# Design review of a minibinder against a Rufibacter STAS/SEC14 domain-containing protein

The target was a STAS/SEC14 domain-containing protein from Rufibacter.

Target sequence: MIIHSGIVTLDFDPDTEILVTEMPDVSHLAAPEVGFCLDVILDSIRGFHVEGLLLDATQSPEGAGDGANGDLARKFTEELGSTCVRKVARIGTADALGMQEAAQPQTIARPFFRDFATKPEGMRWLMDK

Starting binder sequence: SEEARKEIMRAELRGEARALLAEVREAFRRSGGRDKRLRVMIKIVELMLEVIDSPELTIPMVLRTRRAYEDIRELFREHMRAQ

Folding the sequences together gives this model.
């Protein structure tokens, strides 16, 4: 099922429970617009019982998530912990959206984040139960 | 002025988005509250209205939000034609 919001693209497959998202170049967006993209993704995760999330951030340059965008991405990452998402595949640079990888949690924190150069690589990992 | 033009654009887009929201909500109600695609469209338009009402709104933001509005309106039309 494909949903296009004009800023963020959402494609959910109920058979795999994977949500594929494509973020725009956030370096040209104001903070409310980045918040809109993240809130749409989060609502879709809750509405469709998403277990695997692919975040394609290839349109954004490195460091785009600094400042106010970094706070939004941190908050989004925290809210993922209250969902069924177990794995997040990020396509592009690790810091493109300002989302922090769970580098050294004192417990194993969900979801697990992993970076990939391409969508097919990320999808293979998300499908690996 | 640019500020006056921005406020006219904000008011026009707000009106259009509110009208679309009412249409999608009515369709959702007629589905018995079971159409998941309509539920997602409702939330997208609700969140869009938050961007439209932002005190930080700029003309580029209005233009981008208008494109998003047009995409959701077309998605809604396609969805309703398929039923």
């Amino acid at each position: 099922m494909i949903i296009h919001s004009g800023i963020v693209t959402l494609d959910f497959d109920p058979d795999t429970e994977i949500l594929v998202t494509e973020m725009p170049d956030v370096s040209h967006l104001a903070a409310p617009e980045v918040g809109f993209c993240l809130d749409v993704i989060l609502d879709s995760i809750r509405g469709f019982h998403v277990e695997g999330l692919l975040l394609d951030a290839t349109q954004s340059p490195e460091g785009a998530g600094d400042g106010a965008n970094g706070d939004l991405a941190r908050k989004f990452t925290e809210e993922l912990g209250s969902t069924c998402v177990r794995k997040v595949a990020r396509i592009g640079t690790a810091d493109a959206l300002g989302m922090q990888e769970a580098a050294q949690p004192q417990t194993i924190a969900r979801p697990f984040f992993r970076d990939f150069a391409t969508k097919p690589e990320g999808m293979r990992w998300l499908m690996d139960k | 002025s640019e500020e006056a033009r921005k406020e006219i654009m904000r008011a026009e887009l707000r009106g259009e988005a509110r009208a679309l929201l009412a249409e999608v909500r009515e369709a959702f109600r007629r589905s018995g509250g079971r159409d998941k695609r309509l539920r997602v469209m409702i939330k997208i338009v609700e969140l869009m209205l938050e961007v439209i009402d932002s005190p930080e709104l700029t003309i580029p933001m209005v233009l981008r939000t208008r494109r998003a509005y047009e995409d959701i309106r077309e998605l809604f039309r396609e969805h309703m034609r398929a039923q």

All structures and changes in binding described here were predictions, not measurements.

1. R64E was predicted to weaken binding greatly relative to the starting design, which served as the first template (the best design so far). In helix 3 of the binder, Arg64 had rested against target Leu29 and formed a salt bridge with target Glu33. With glutamate there, the binder could not be placed reliably on the target. Reversing the charge probably turned an attraction to Glu33 into a repulsion.

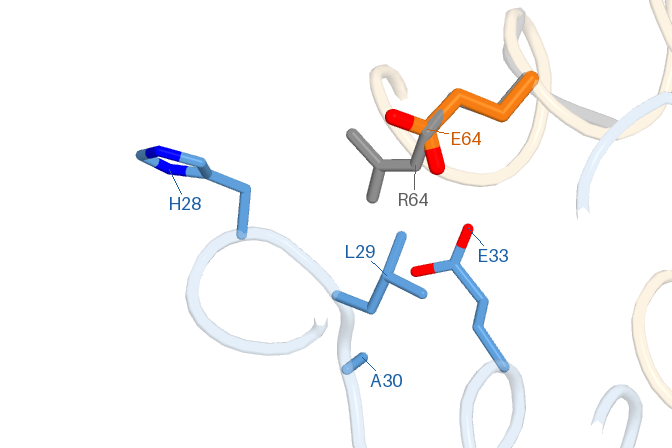
R64E overlaid on the template's pose, with the old side chain in gray, the new one in orange, and target His28, Leu29, Ala30 and Glu33 in blue. In every panel, a dashed line is a polar contact in that particular model; only those that persist from model to model count as bonds in the text.

2. A22E/V62A gave a predicted gain in binding and became the template. Neither binder position, 22 in helix 1 or 62 in helix 3, touched the target consistently before or after, and elsewhere binder Ile72 lost its contact with target Ser5. The contacts did not explain the gain, and it could not be assigned to either substitution alone.

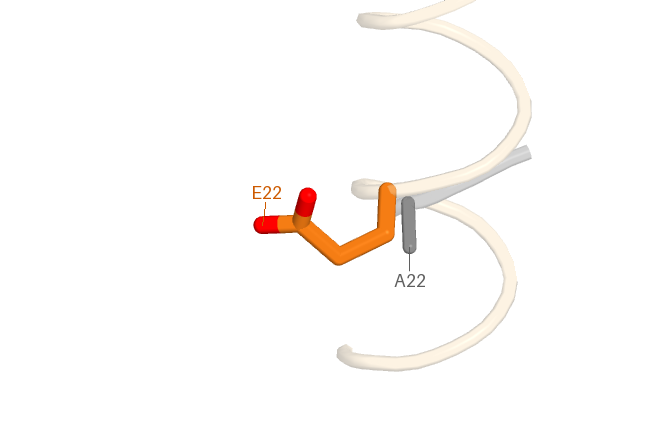
The A22E substitution, with no target residue near enough to draw.

3. M61V brought a large predicted loss. Met61, in binder helix 3, had lain against target Ala30, Pro32 and Glu33, whereas the valine variant had no dependable binding pose. Valine keeps the hydrophobic character but is short and branches next to the backbone, so it may have lacked the reach and flexibility that let methionine fit this patch.

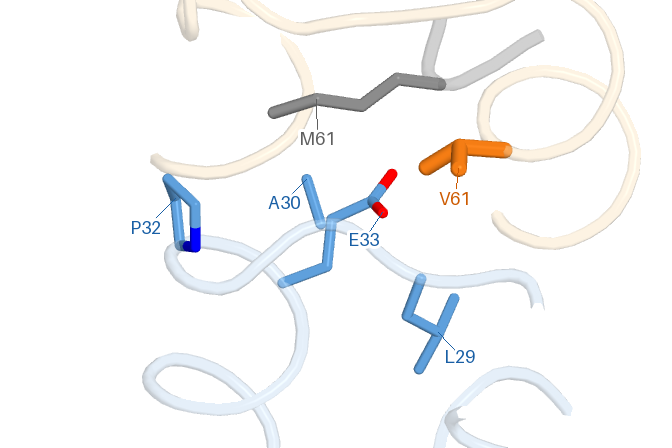
M61V beside target Leu29, Ala30, Pro32 and Glu33.

4. R64V was predicted to diminish binding sharply. The substitution removed the binder arginine that had met target Leu29 and paired with Glu33, and the modelled complex became uncertain. Because valine is uncharged, repulsion could not account for this result. The position seemed to need what arginine supplied, most likely its length and positive charge.

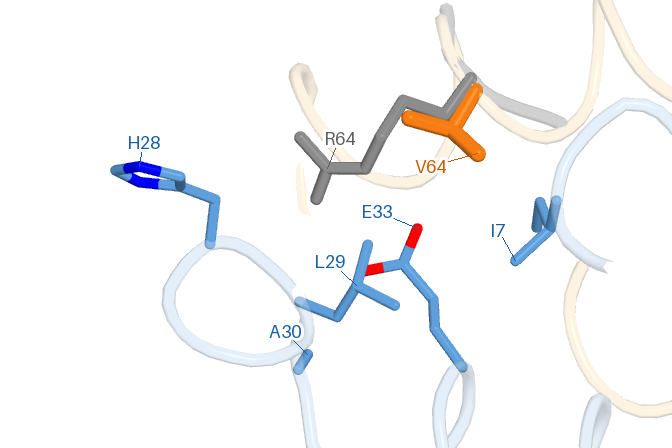
R64V overlaid on the template's pose, with target Ile7, His28, Leu29, Ala30 and Glu33.

5. For K43R/L47V, both in binder helix 2, the outcome was a large predicted loss. Lys43 had touched target Asp43, and Leu47 had nestled against Phe36, Asp39 and Val40 on a target helix. No reliable pose emerged for the variant. Shortening the leucine plausibly spoiled hydrophobic packing, but the bulkier arginine could also have contributed.

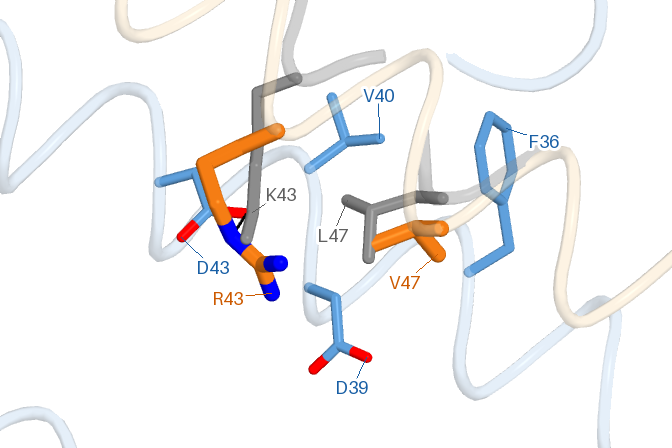
K43R/L47V with target Phe36, Asp39, Val40 and Asp43.

6. L75Q was predicted to strengthen binding and was carried into the template. Leu75, in binder helix 3, had made a hydrophobic contact with target Ile3. Gln75 instead lay against target His4 and formed a hydrogen bond to the backbone of Ser5. An amide side chain can both donate and accept hydrogen bonds, which probably suited the accessible backbone where the target's N-terminal strand ran into a loop.

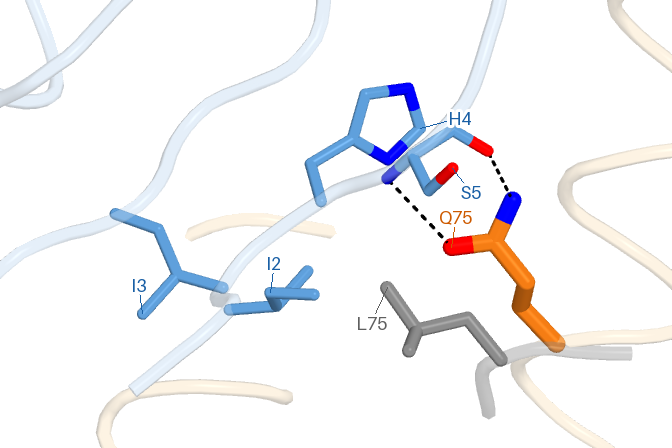
L75Q alongside target Ile2, Ile3, His4 and Ser5.

7. A large predicted loss followed M61D. In the template, binder Met61 had contacted target Pro32 and Glu33. The variant adopted a different pose, in which Asp61 had no lasting contact with the target. Aspartate offers little nonpolar surface to a proline ring, and its negative charge was probably unfavorable beside Glu33.

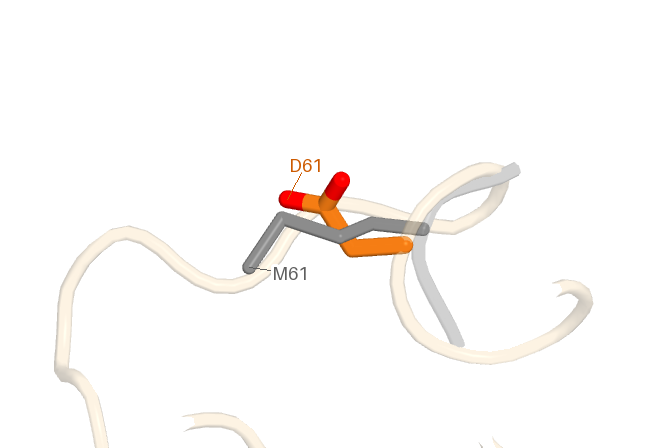
M61D with the template laid onto the variant's pose and no target residue close enough to draw.

8. K43H was predicted to weaken binding. Binder His43 still touched target Asp43, as the lysine had, but binder Arg39 gave up its salt bridge with that aspartate and instead met target Gly47, hydrogen bonding to its backbone. Binder Gln75 also gained contact with target Ile3. Histidine is mostly uncharged at neutral pH, so the loss may have reflected less positive charge around Asp43, which the new contacts did not offset.

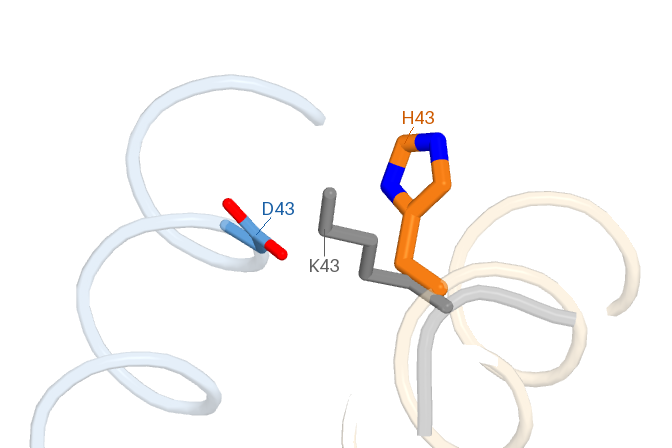
K43H next to target Asp43.

9. With R64N, binding was predicted to diminish greatly. The binder took up another pose, and Asn64 retained neither the packing against target Leu29 nor the salt bridge with Glu33. Polarity alone was apparently not enough, since asparagine, like glutamate and valine, lacks both the reach and the positive charge of arginine.

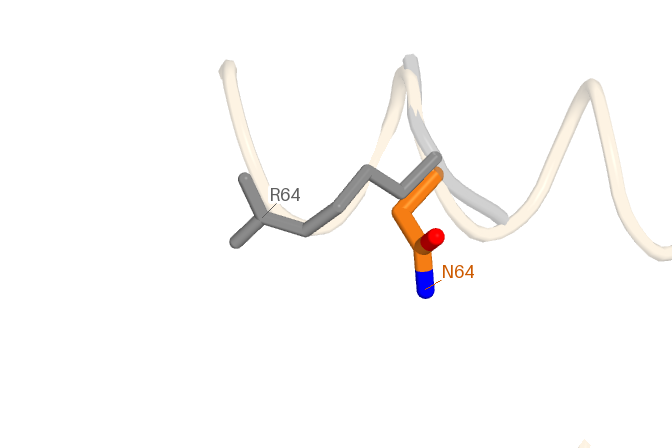
R64N with the template superimposed on the variant's pose and no target residue within drawing range.

10. V40W left predicted binding essentially unchanged, and the template stayed as it was. Val40, in binder helix 2, had contacted target Phe48. Tryptophan kept that contact, extended to target Met1, Ile3, Leu10 and Ser44, and hydrogen bonded to Ser44. Binder Ile44 also reached target Ile3, and binder Ser54 reached Pro32. The site evidently had room for a large ring, but the contacts did not explain why the extra packing brought no advantage.

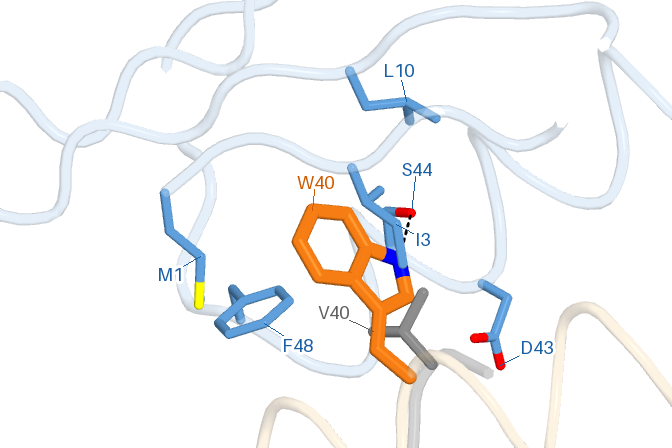
V40W among target Met1, Ile3, Leu10, Asp43, Ser44 and Phe48.

11. I44V was predicted to be neutral and was not kept. Ile44, in binder helix 2, had touched target His4, Phe36 and Val40. The smaller valine reached only target Val40, while binder Met61 picked up a contact with target Ala30. Valine preserves the branched, nonpolar character of isoleucine, which seemed sufficient here.

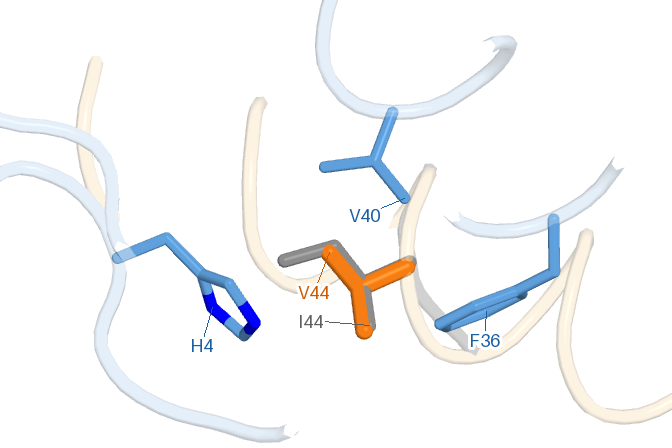
I44V with target His4, Phe36 and Val40.

12. I72Q was predicted to boost binding, making this variant the template. Ile72, in binder helix 3, had only grazed target His4, whereas Gln72 hydrogen bonded to it. Nearby, binder Asp71 gained a hydrogen bond to target Ser5, and binder Val40 and Arg64 gained contacts with target Gly47 and Ile7, respectively. In exchange, binder Arg39 lost its salt bridge with target Asp43, and binder Ile44 left target Phe36. As with L75Q, a hydrogen-bonding side chain appeared to suit this end of the target's strand better than a hydrophobic one.

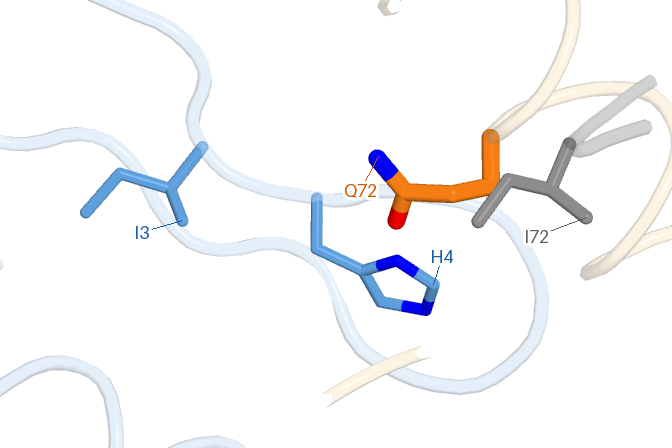
I72Q beside target Ile3 and His4.

13. L63E produced neither a predicted gain nor a loss and was set aside. Position 63, in binder helix 3, had no steady partner on the target as leucine or as glutamate, which probably explained the tolerance. Binder Asp71 lost its hydrogen bonds to target Ser5 and the Gly6 backbone, suggesting that these bonds were not essential.

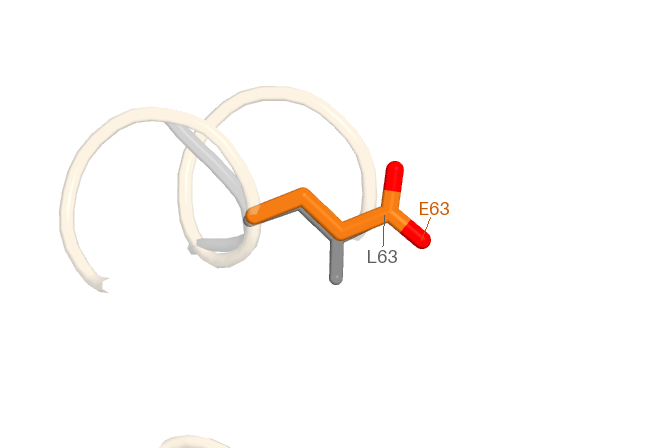
The L63E substitution, with no target residue close enough to show.

14. M61H was predicted to weaken binding severely. Binder Met61 had covered target Pro32 and Glu33, and with histidine in its place no trustworthy pose was found. A rigid, polar ring thus did no better than valine or aspartate. Together these results suggested a need for a side chain that is long, flexible and nonpolar all at once.

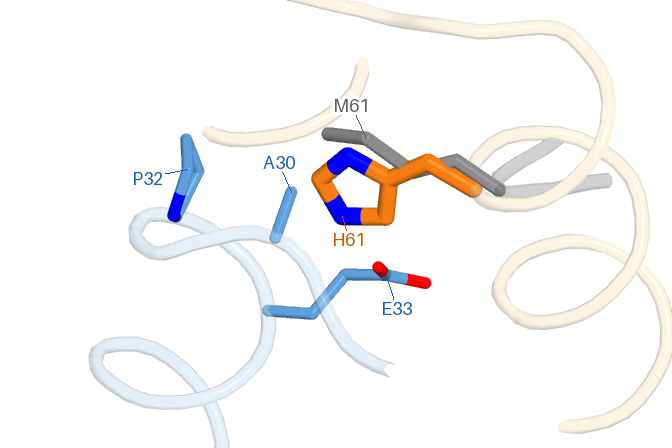
M61H near target Ala30, Pro32 and Glu33.

15. E26R made no appreciable difference to predicted binding and was not adopted. Neither side chain at this site in binder helix 1 engaged the target consistently. The contrast with R64E suggested that a charge reversal mattered where it faced a charged partner across the interface, and much less away from it.

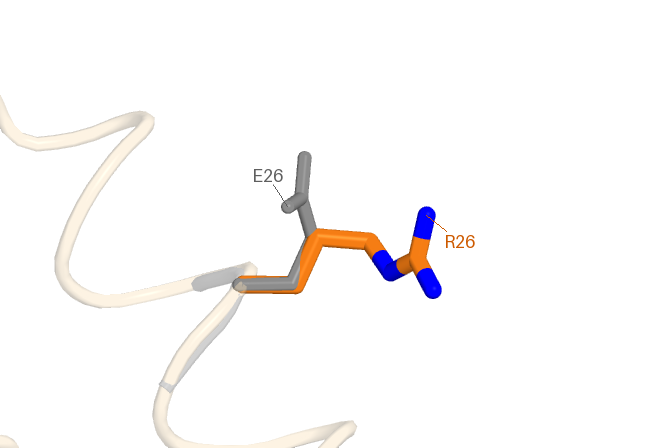
The E26R substitution, with no target residue near enough to appear.

16. L47T/S54D resulted in a large predicted loss. Binder Leu47 had sat against target Phe36, Asp39 and Val40, while Ser54, in a binder loop, had just brushed target Pro32. The pose changed, and neither new residue held a contact with the target. A small, polar threonine may have been a poor match for the hydrophobic patch, and aspartate added negative charge near an already acidic surface. The two effects could not be separated.

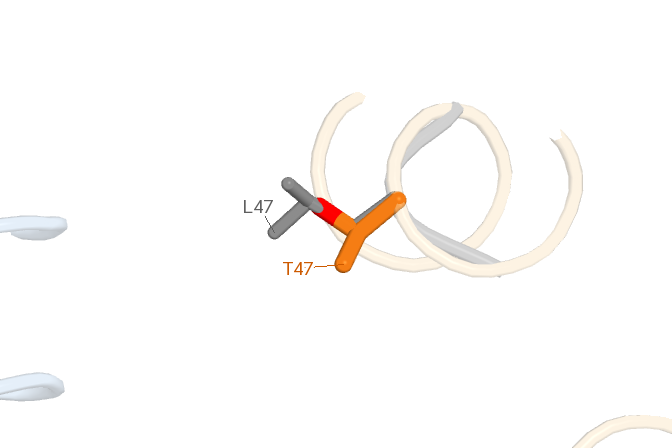
L47T with the template laid onto the variant's pose and no target residue in drawing range.

17. Predicted binding stayed about level with V40L, so the template kept its valine. Binder Val40 had touched target Gly47 and Phe48, while leucine met Ile3, Asp43, Ser44 and Phe48. Binder Ile44 regained target Phe36, and binder Gln75 gained packing and a backbone hydrogen bond with target Ser5. However, binder Arg37 lost its hold on target Met1 and the Ile2 backbone, and binder Arg64 lost target Ile7. These shifts may have roughly cancelled.

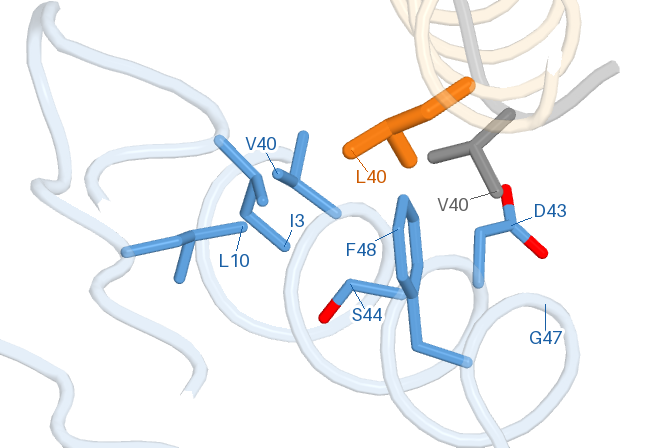
V40L among target Ile3, Leu10, Val40, Asp43, Ser44, Gly47 and Phe48.

18. S54V/R64V was predicted to diminish binding greatly. Binder Arg64 had contacted target Ile7 and Leu29 and paired with Glu33, while binder Ser54 had only skimmed Pro32. In the altered pose, neither valine stayed in contact with the target. R64V alone had caused a large predicted loss on an earlier template, so it was probably enough to do so here; the effect of S54V remained unknown.

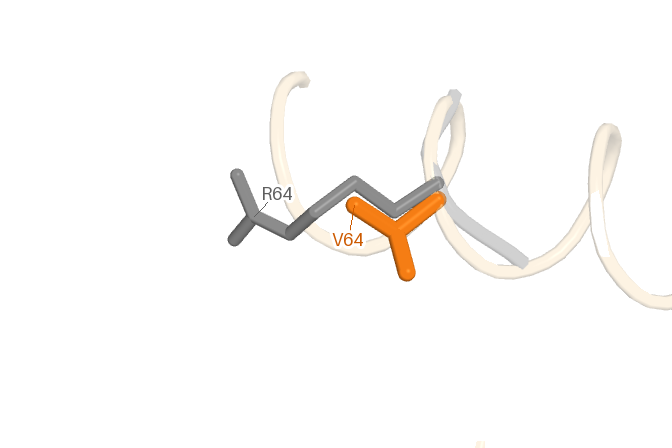
R64V with the template superimposed on the variant's pose and no target residue close enough to draw.

19. R37K was predicted to leave binding much the same and was not carried forward. Arg37, in binder helix 2, had lain against target Met1 and Phe48 and hydrogen bonded to the backbone of Ile2. Lysine dropped the Phe48 contact but preserved the others. Either long, positively charged donor seemed able to serve at the start of the target's strand.

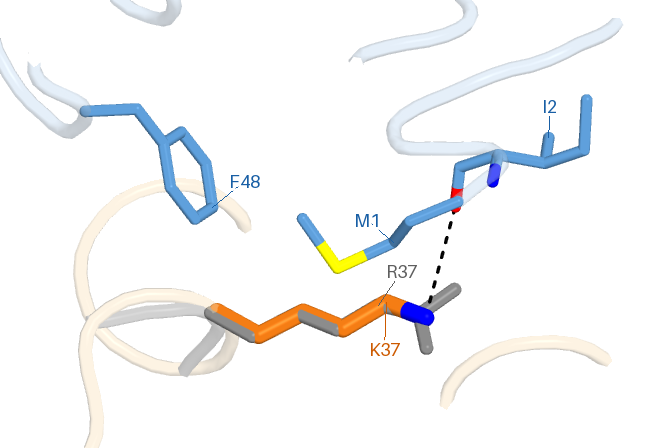
R37K with target Met1, Ile2 and Phe48.

The best design overall was variant 12, carrying A22E/V62A/I72Q/L75Q. It showed a large predicted gain over the starting design, and its interface was modelled with confidence.

Final binder sequence: SEEARKEIMRAELRGEARALLEEVREAFRRSGGRDKRLRVMIKIVELMLEVIDSPELTIPMALRTRRAYEDQREQFREHMRAQ

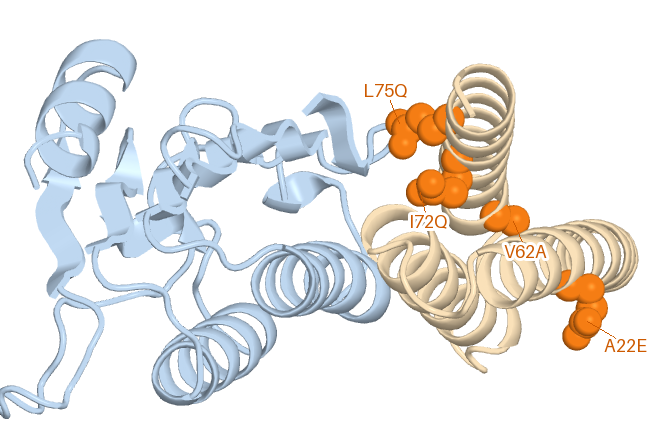
The whole final complex, with the target in pale blue, the binder in pale orange and the side chains of A22E/V62A/I72Q/L75Q as orange spheres.

Against this target, the predictions favored an interface carried by binder helices 2 and 3. The clearest requirements were Arg64, long and positively charged, to pair with target Glu33, and Met61, flexible and nonpolar, to cover target Pro32. Binder Leu47 against target Phe36 and Val40 also looked worth preserving, although it was never changed alone, and lysine was preferred to histidine at binder position 43, opposite target Asp43. Near target His4 and Ser5, the predictions favored hydrogen-bonding glutamines at binder positions 72 and 75 over the original hydrophobic residues. The A22E/V62A pair was favored too, for no evident structural reason.

Other binder positions were more permissive: 37 accepted arginine or lysine, 40 accepted hydrophobic residues from valine to tryptophan, and 44 accepted isoleucine or valine. Extra bulk at 40 brought no predicted gain, nor did the charge changes at 26 and 63, away from the interface. What the predictions argued against most strongly was a shorter, neutral or acidic residue at 64, and a short, rigid or polar one at 61.